Editing a nanobody against a translation elongation factor EFTu-like domain-containing protein

The target, possibly a single domain of this protein: MVEEKIGIVEHFFTNVSVAAIKITDGELKVGDTVHFVGATTDFKQKIDSMEINRVPVQSVKPGDDVGIKVKERVREHDVVYKVPEE

The starting nanobody (both chains are numbered sequentially, with no antibody scheme): QVQLQESGGGLVQPGGSLRLSCTASESLSRLLRMGWYRQISGKERELVARIFIALGLADYSDSVKGRFTITRDNTKNTVYLQMNSLKRGDTAVYYCNAKERSIIDGPDIWGQGTQVTVSS

A model of the two together, with the target as the first chain:
């Protein structure tokens, strides 16, 4: 099954390990698995929470900027893919 | 097309405080980030503080952490830089900076700059 691009990393907040992600395509929901891919980045992570303006949200759509706590460092311009279920 | 209008610079003694303001010509919700850079004479422009509008999170350079605070007032389309415990090394031209939210990266937007001078 093919991973679909859903967004791009805009910034990484080192002190809280949060990625700022611009959603460009599709939809992302809590419980989805994403794949961060870049020159120095390659890992998958299940989304346990997402925040906009420090308030939890359950889903995001194209045009949204969202904060997601990540288990590994990401870099600006890394691409975010949605990993299909099953 | 977003335009930035700065104010609040001036002369202050070491240990004093100043508050800079920067007002955007459009809603802050149109911006990815907004904040302040400074240029110390003889050096390149450097980040001071910025806030990422949608997330409500801010970055600070190490040299200003604990002394400077960036805040925003969405109803006035304005960000503020509260600068406390000012040191002679904070003397610089301070530039308001913003980036519009877009699907494709666009250029940064700059204010004209305001002088902050810390001197006895």
């Amino acid at each position: 099954m093919v991973e679909e691009k859903i967004g791009i990393v805009e910034h990484f907040f080192t002190n809280v390990s949060v990625a700022a992600i611009k959603i460009t395509d599709g939809e992302l929901k809590v419980g989805d698995t994403v794949h961060f891919v870049g020159a120095t980045t390659d890992f998958k992570q299940k989304i346990d929470s997402m925040e906009i303006n420090r308030v939890p949200v359950q889903s995001v759509k194209p045009g949204d900027d969202v904060g997601i706590k990540v288990k590994e460092r990401v870099r600006e311009h890394d691409v975010v893919y949605k990993v299909p279920e099953e | 097309q977003v335009q930035l209008q700065e104010s609040g610079g001036g002369l202050v003694q070491p240990g004093g405080s100043l508050r800079l303001s920067c007002t955007a010509s459009e809603s802050l919700s149109r911006l990815l980030r907004m904040g302040w850079y400074r240029q110390i004479s003889g050096k390149e422009r450097e980040l001071v503080a910025r806030i990422f509008i949608a997330l409500g999170l801010a970055d600070y350079s190490d040299s200003v952490k604990g002394r400077f605070t960036i805040t925003r007032d969405n109803t006035k389309n304005t960000v503020y830089l509260q600068m406390n415990s000012l040191k002679r090394g904070d003397t610089a031209v301070y530039y308001c900076n913003a980036k519009e939210r877009s699907i494709i990266d666009g250029p940064d937007i700059w204010g004209q700059g305001t002088q902050v001078t810390v001197s006895s």

Every structure and binding outcome here is a computed prediction, with no experimental measurement behind it.

1. Under Gly56Asp, the binder's predicted affinity moves downward. Gly56, in CDR2, only grazes target Asn53 and Arg54. The aspartate variant cannot be placed reliably on the target, so there are no new contacts to explain the drop. The starting design remains the running best.

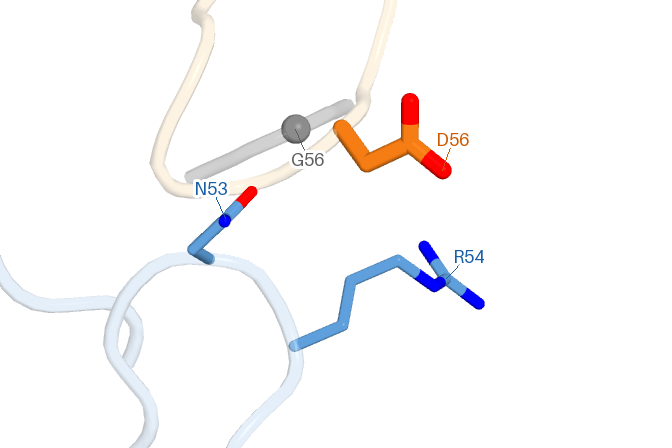
Gly56Asp beside target Asn53 and Arg54, with the old side chain in gray, the new one in orange and target residues in blue. In every panel, a dashed line is a polar contact in that particular model; the description keeps to bonds found in a majority of the models.

2. With Ala54Ser, the binder is predicted to be looser than the running best. Ala54 in CDR2 rests against target Asp65 and shares a backbone-to-backbone hydrogen bond with target Asn53. The serine variant gives no trustworthy structure. Its added hydroxyl may be awkward to bury where a methyl fits, and alanine stays.

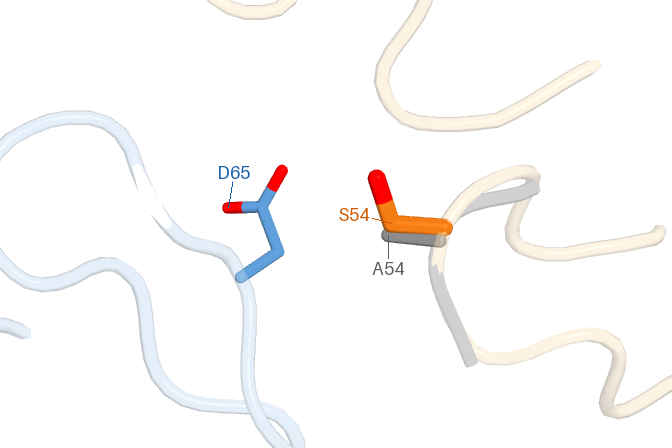
Ala54Ser with target Asp65.

3. The modelled interaction of the Phe52Tyr variant gains a great deal of strength over the running best. This CDR2 ring still lies against target His11 and Phe13, and now also hydrogen bonds to His11. The backbone of binder Arg101 picks up a hydrogen bond to target Lys22 as well. Tyrosine plausibly helps by adding a polar contact without giving up aromatic packing. The edit is carried forward.

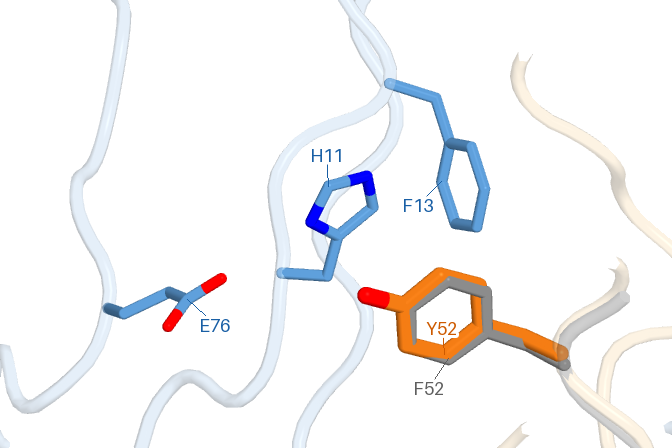
Phe52Tyr with target His11, Phe13 and Glu76.

4. Should the binder also carry Leu32Thr, its affinity is expected to rise. In CDR1, a leucine against target Glu10 becomes a threonine hydrogen bonded to target Asp65, and a small hydroxyl side chain probably suits this acidic patch better. Binder Arg101 now leans on Asp65, and binder Ile103 on target Thr24 and Pro62. Both hydrogen bonds gained in round 3 disappear, as does the contact between binder Asp59 and target Phe13. Leu32Thr+Phe52Tyr becomes the running best.

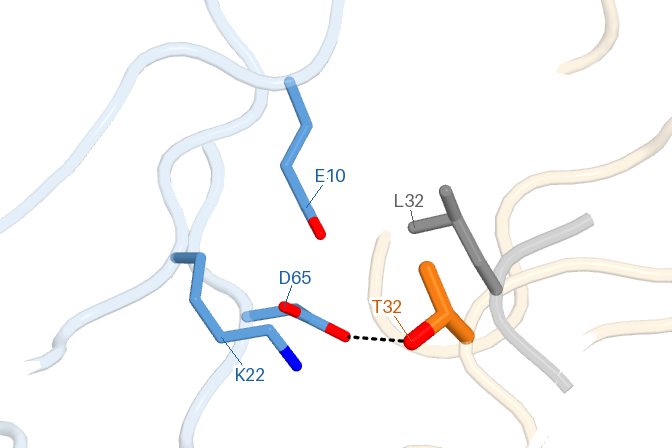
Leu32Thr with target Glu10, Lys22 and Asp65.

5. Tyr52Gly is worth a look, because it severely impairs predicted binding. It removes the ring that covers target His11 and Phe13, and no convincing complex emerges. Lost aromatic packing is the likely cause, perhaps compounded by a floppier CDR2. Tyrosine is kept.

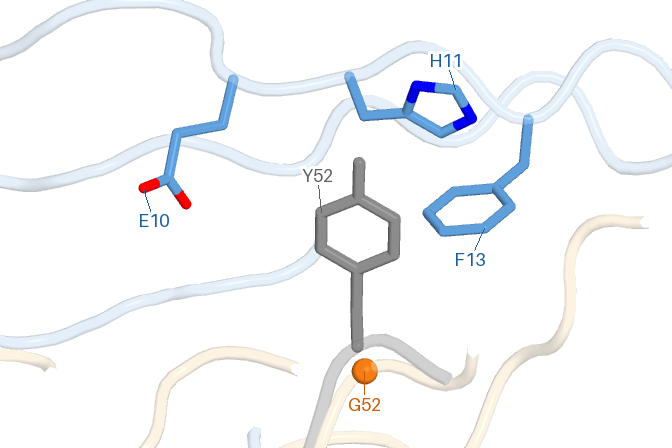
Tyr52Gly laid onto the earlier design's pose, with target Glu10, His11 and Phe13.

6. Under Ile103Val, the computed affinity stays about where it is. Valine at this CDR3 position touches target Thr24 and Pro62 just as isoleucine does. Both side chains are nonpolar and beta-branched, so the extra carbon seems to contribute little. The running best keeps isoleucine.

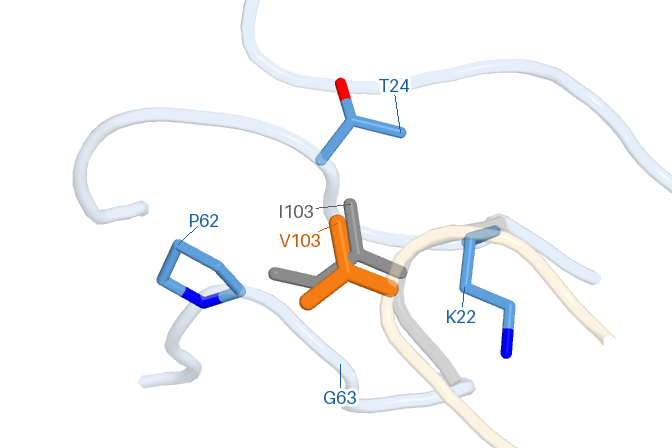
Ile103Val with target Lys22, Thr24, Pro62 and Gly63.

7. With Leu55Tyr, the binder is predicted to be far looser than the running best. Leu55 in CDR2 nestles against target Phe13, Ala20, Asp65, Val66 and Gly67, all in strands. Tyrosine trades Gly67 for target Ile21 and hydrogen bonds to target Glu10. Binder Thr32 loses its bond to Asp65, while binder Arg101 lets go of target Gly63 and sits near the like-charged target Lys22. An Arg101 salt bridge to Asp65 and a restored bond from binder Tyr52 to target His11 do not compensate. The ring appears too bulky to fit without disturbing its neighbours, and the edit is dropped.

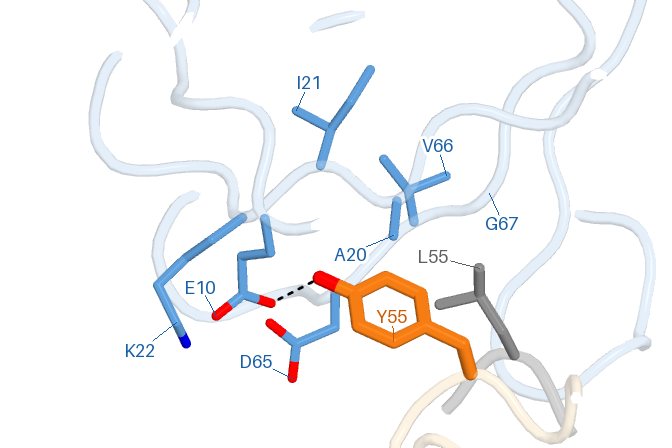
Leu55Tyr with target Glu10, Ala20, Ile21, Lys22, Asp65, Val66 and Gly67.

8. The modelled interaction of the Tyr52Lys variant loses a great deal of strength against the running best. Its binding geometry is uncertain, but a flexible, charged chain is presumably a poor substitute for a flat ring against target His11 and Phe13. Tyr52 stays.

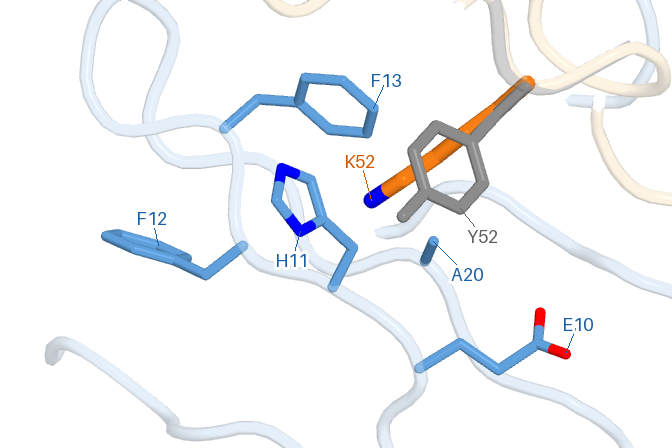
Tyr52Lys laid onto the earlier design's pose, with target Glu10, His11, Phe12, Phe13 and Ala20.

9. Should the binder carry Arg101Gly, its affinity is expected to fall sharply. This CDR3 arginine hydrogen bonds to the backbone of target Gly63 and lies along target Asp65, whereas glycine merely brushes target Glu10 and Lys22. Binder Thr32 and Ser102 lose their hydrogen bonds to Asp65 and Lys22, and binder Ile103 leaves target Thr24 for Glu10. Arginine may therefore hold the surrounding contacts in place, and it is retained.

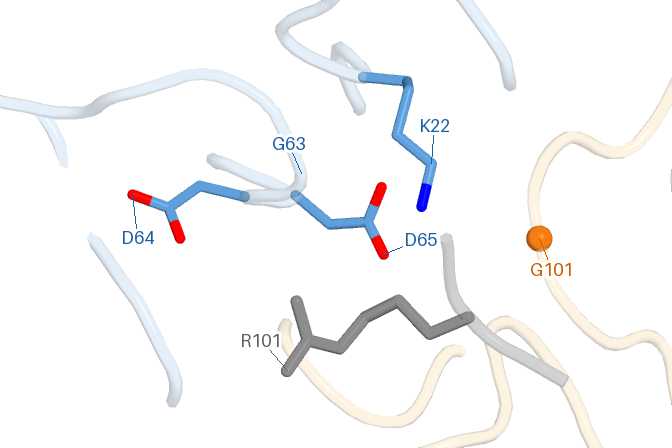
Arg101Gly with target Lys22, Gly63, Asp64 and Asp65.

10. Leu55Lys deserves a look, because it greatly weakens predicted binding. Leucine covers the largely nonpolar patch around target Phe13, Ala20 and Gly67, and the lysine variant finds no dependable placement. The cost of burying a charge there is a reasonable explanation, even with target Asp65 nearby. The running best is unchanged.

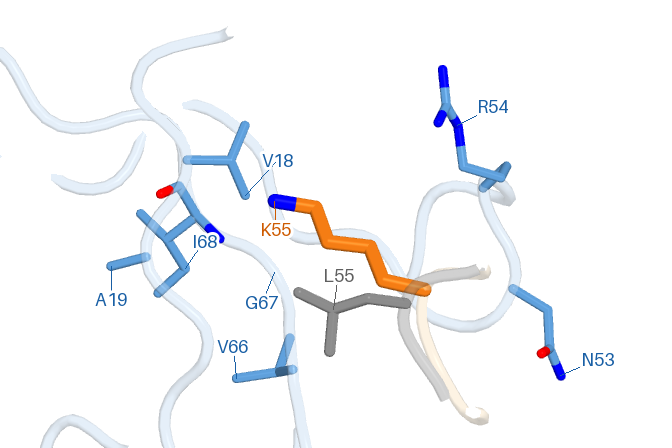
Leu55Lys laid onto the earlier design's pose, with target Val18, Ala19, Asn53, Arg54, Val66, Gly67 and Ile68.

11. Under Arg101Met, the predicted affinity moves steeply downward. Methionine keeps much of arginine's length but has neither its charge nor its ability to donate a hydrogen bond to target Gly63. There is no reliable structure to inspect, but together with round 9 this suggests that the guanidinium group matters. Arginine stays.

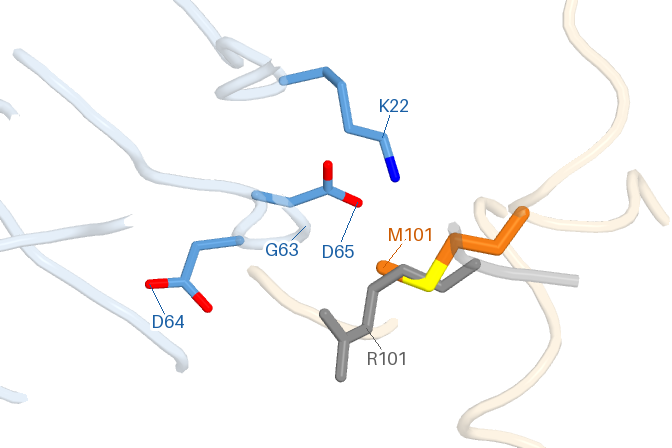
Arg101Met with target Lys22, Gly63, Asp64 and Asp65.

12. With Leu55Phe, the binder is computed to be much looser than the running best. How it would sit on the target is unresolved. Phenylalanine lacks tyrosine's hydroxyl and still fares badly, which points to size and shape as the trouble with rings near target Ala20 and Gly67. Leucine is kept.

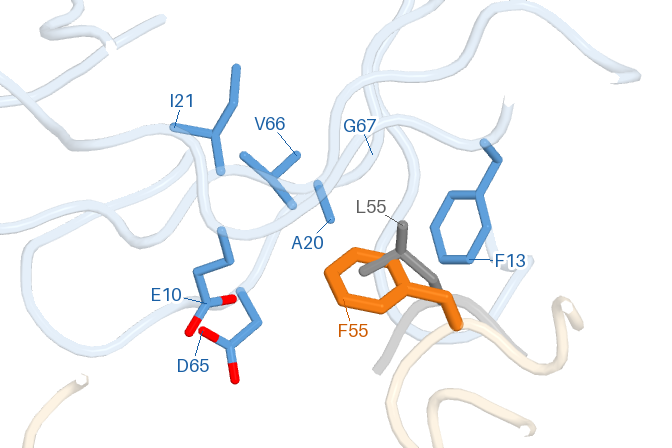
Leu55Phe with target Glu10, Phe13, Ala20, Ile21, Asp65, Val66 and Gly67.

13. The modelled interaction of the Gly56Asp variant, now built on Leu32Thr+Phe52Tyr, gains strength over the running best. Glycine hardly reaches target Arg54, while aspartate lies against it, forms a salt bridge with it and adds a hydrogen bond through its own backbone. The same edit loses in round 1, so the intervening edits may seat CDR2 where the charges can pair, though neither can be singled out. Leu32Thr+Phe52Tyr+Gly56Asp is carried forward.

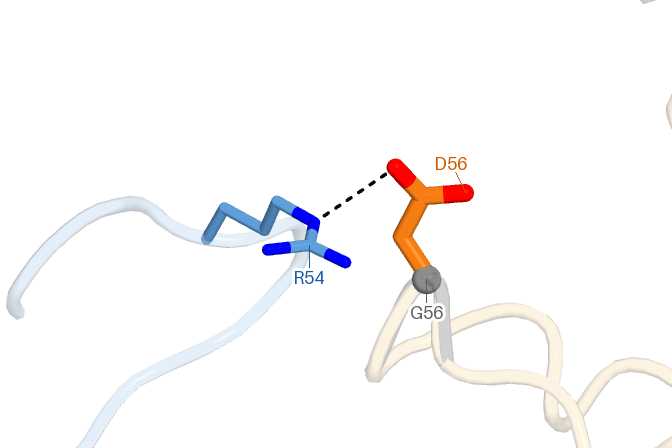
Gly56Asp with target Arg54.

14. Should the binder carry the reversion Thr32Leu, its affinity is expected to fall a long way. Leucine returns to target Glu10, and the hydrogen bond to target Asp65 goes. Binder Ala54 and Arg101 stop packing against Asp65, and binder Arg50 loses a salt bridge to target Glu76. Some starting contacts return, including the Arg101 salt bridge to Asp65, without making up the difference. Threonine seems to organize the area around Asp65, and it stays.

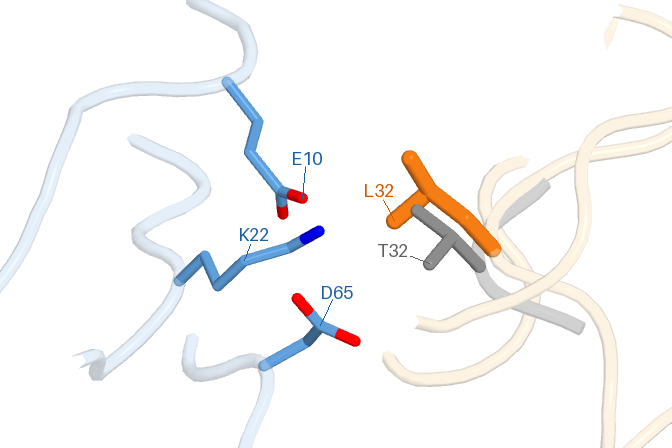
Thr32Leu with target Glu10, Lys22 and Asp65.

15. Ile103Arg merits a look, because it badly impairs predicted binding. Isoleucine rests on target Thr24 and Pro62, but arginine finds no lasting partner. Binder Ser102 loses its backbone bond to target Lys22, and binder Leu55 its contact with target Asp65, although binder Arg101 and Ile104 gain contacts with Lys22. A long, charged chain probably prefers solvent to this small patch. The edit is dropped.

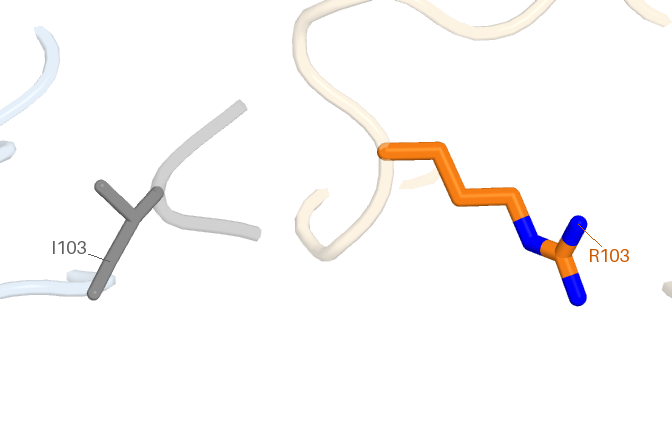
Ile103Arg with the old binder laid onto the new pose and no target residue close enough to draw.

16. Under Tyr52Phe, the predicted affinity is essentially unmoved. Either ring lies against target His11 and Phe13, and the running best lacks the tyrosine hydrogen bond seen in round 3. That may be why the hydroxyl matters so much in the starting design and so little here. Tyrosine is retained.

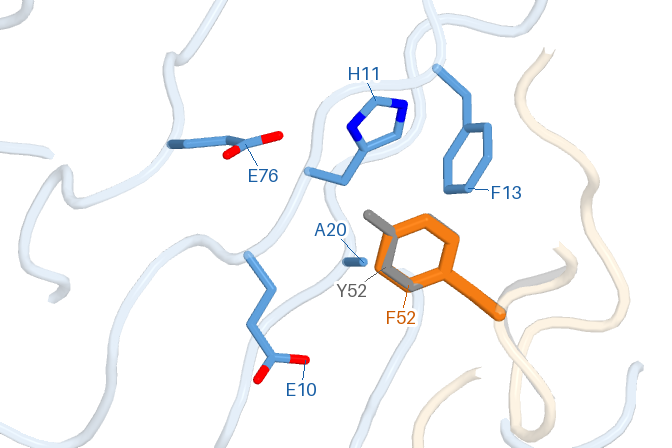
Tyr52Phe with target Glu10, His11, Phe13, Ala20 and Glu76.

The best design overall is Leu32Thr+Phe52Tyr+Gly56Asp. It is predicted to bind far better than the start, with moderate confidence in the modelled interface.

Its sequence: QVQLQESGGGLVQPGGSLRLSCTASESLSRLTRMGWYRQISGKERELVARIYIALDLADYSDSVKGRFTITRDNTKNTVYLQMNSLKRGDTAVYYCNAKERSIIDGPDIWGQGTQVTVSS

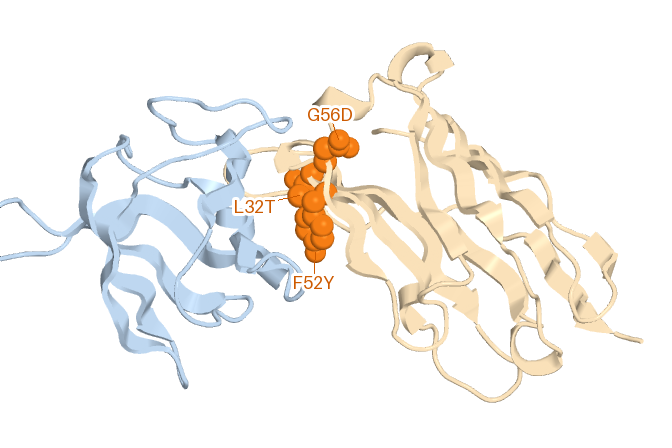
The whole final complex, with the target in pale blue, the binder in pale orange and the side chains changed by Leu32Thr+Phe52Tyr+Gly56Asp as orange spheres.

Against this target, the predictions favor a closely fitted CDR2 flanked by polar contacts. Binder position 52 wants an aromatic ring against target His11 and Phe13, with tyrosine matching or beating phenylalanine depending on the background. Position 55 does best with leucine on the strand surface around target Ala20 and Gly67. Around that core, they favor threonine at 32 and arginine at 101 beside target Asp65, and isoleucine or valine at 103 against target Thr24 and Pro62. Aspartate at 56 pairs with target Arg54, but its benefit appears only in the design already carrying Thr32 and Tyr52.

The predictions argue against glycine or lysine at binder position 52, rings or lysine at 55, glycine or methionine at 101, arginine at 103 and leucine at 32. Serine at 54 is also disfavored, though it is tried only in the starting design, and position 56 shows that such a verdict can change once the rest of the interface does.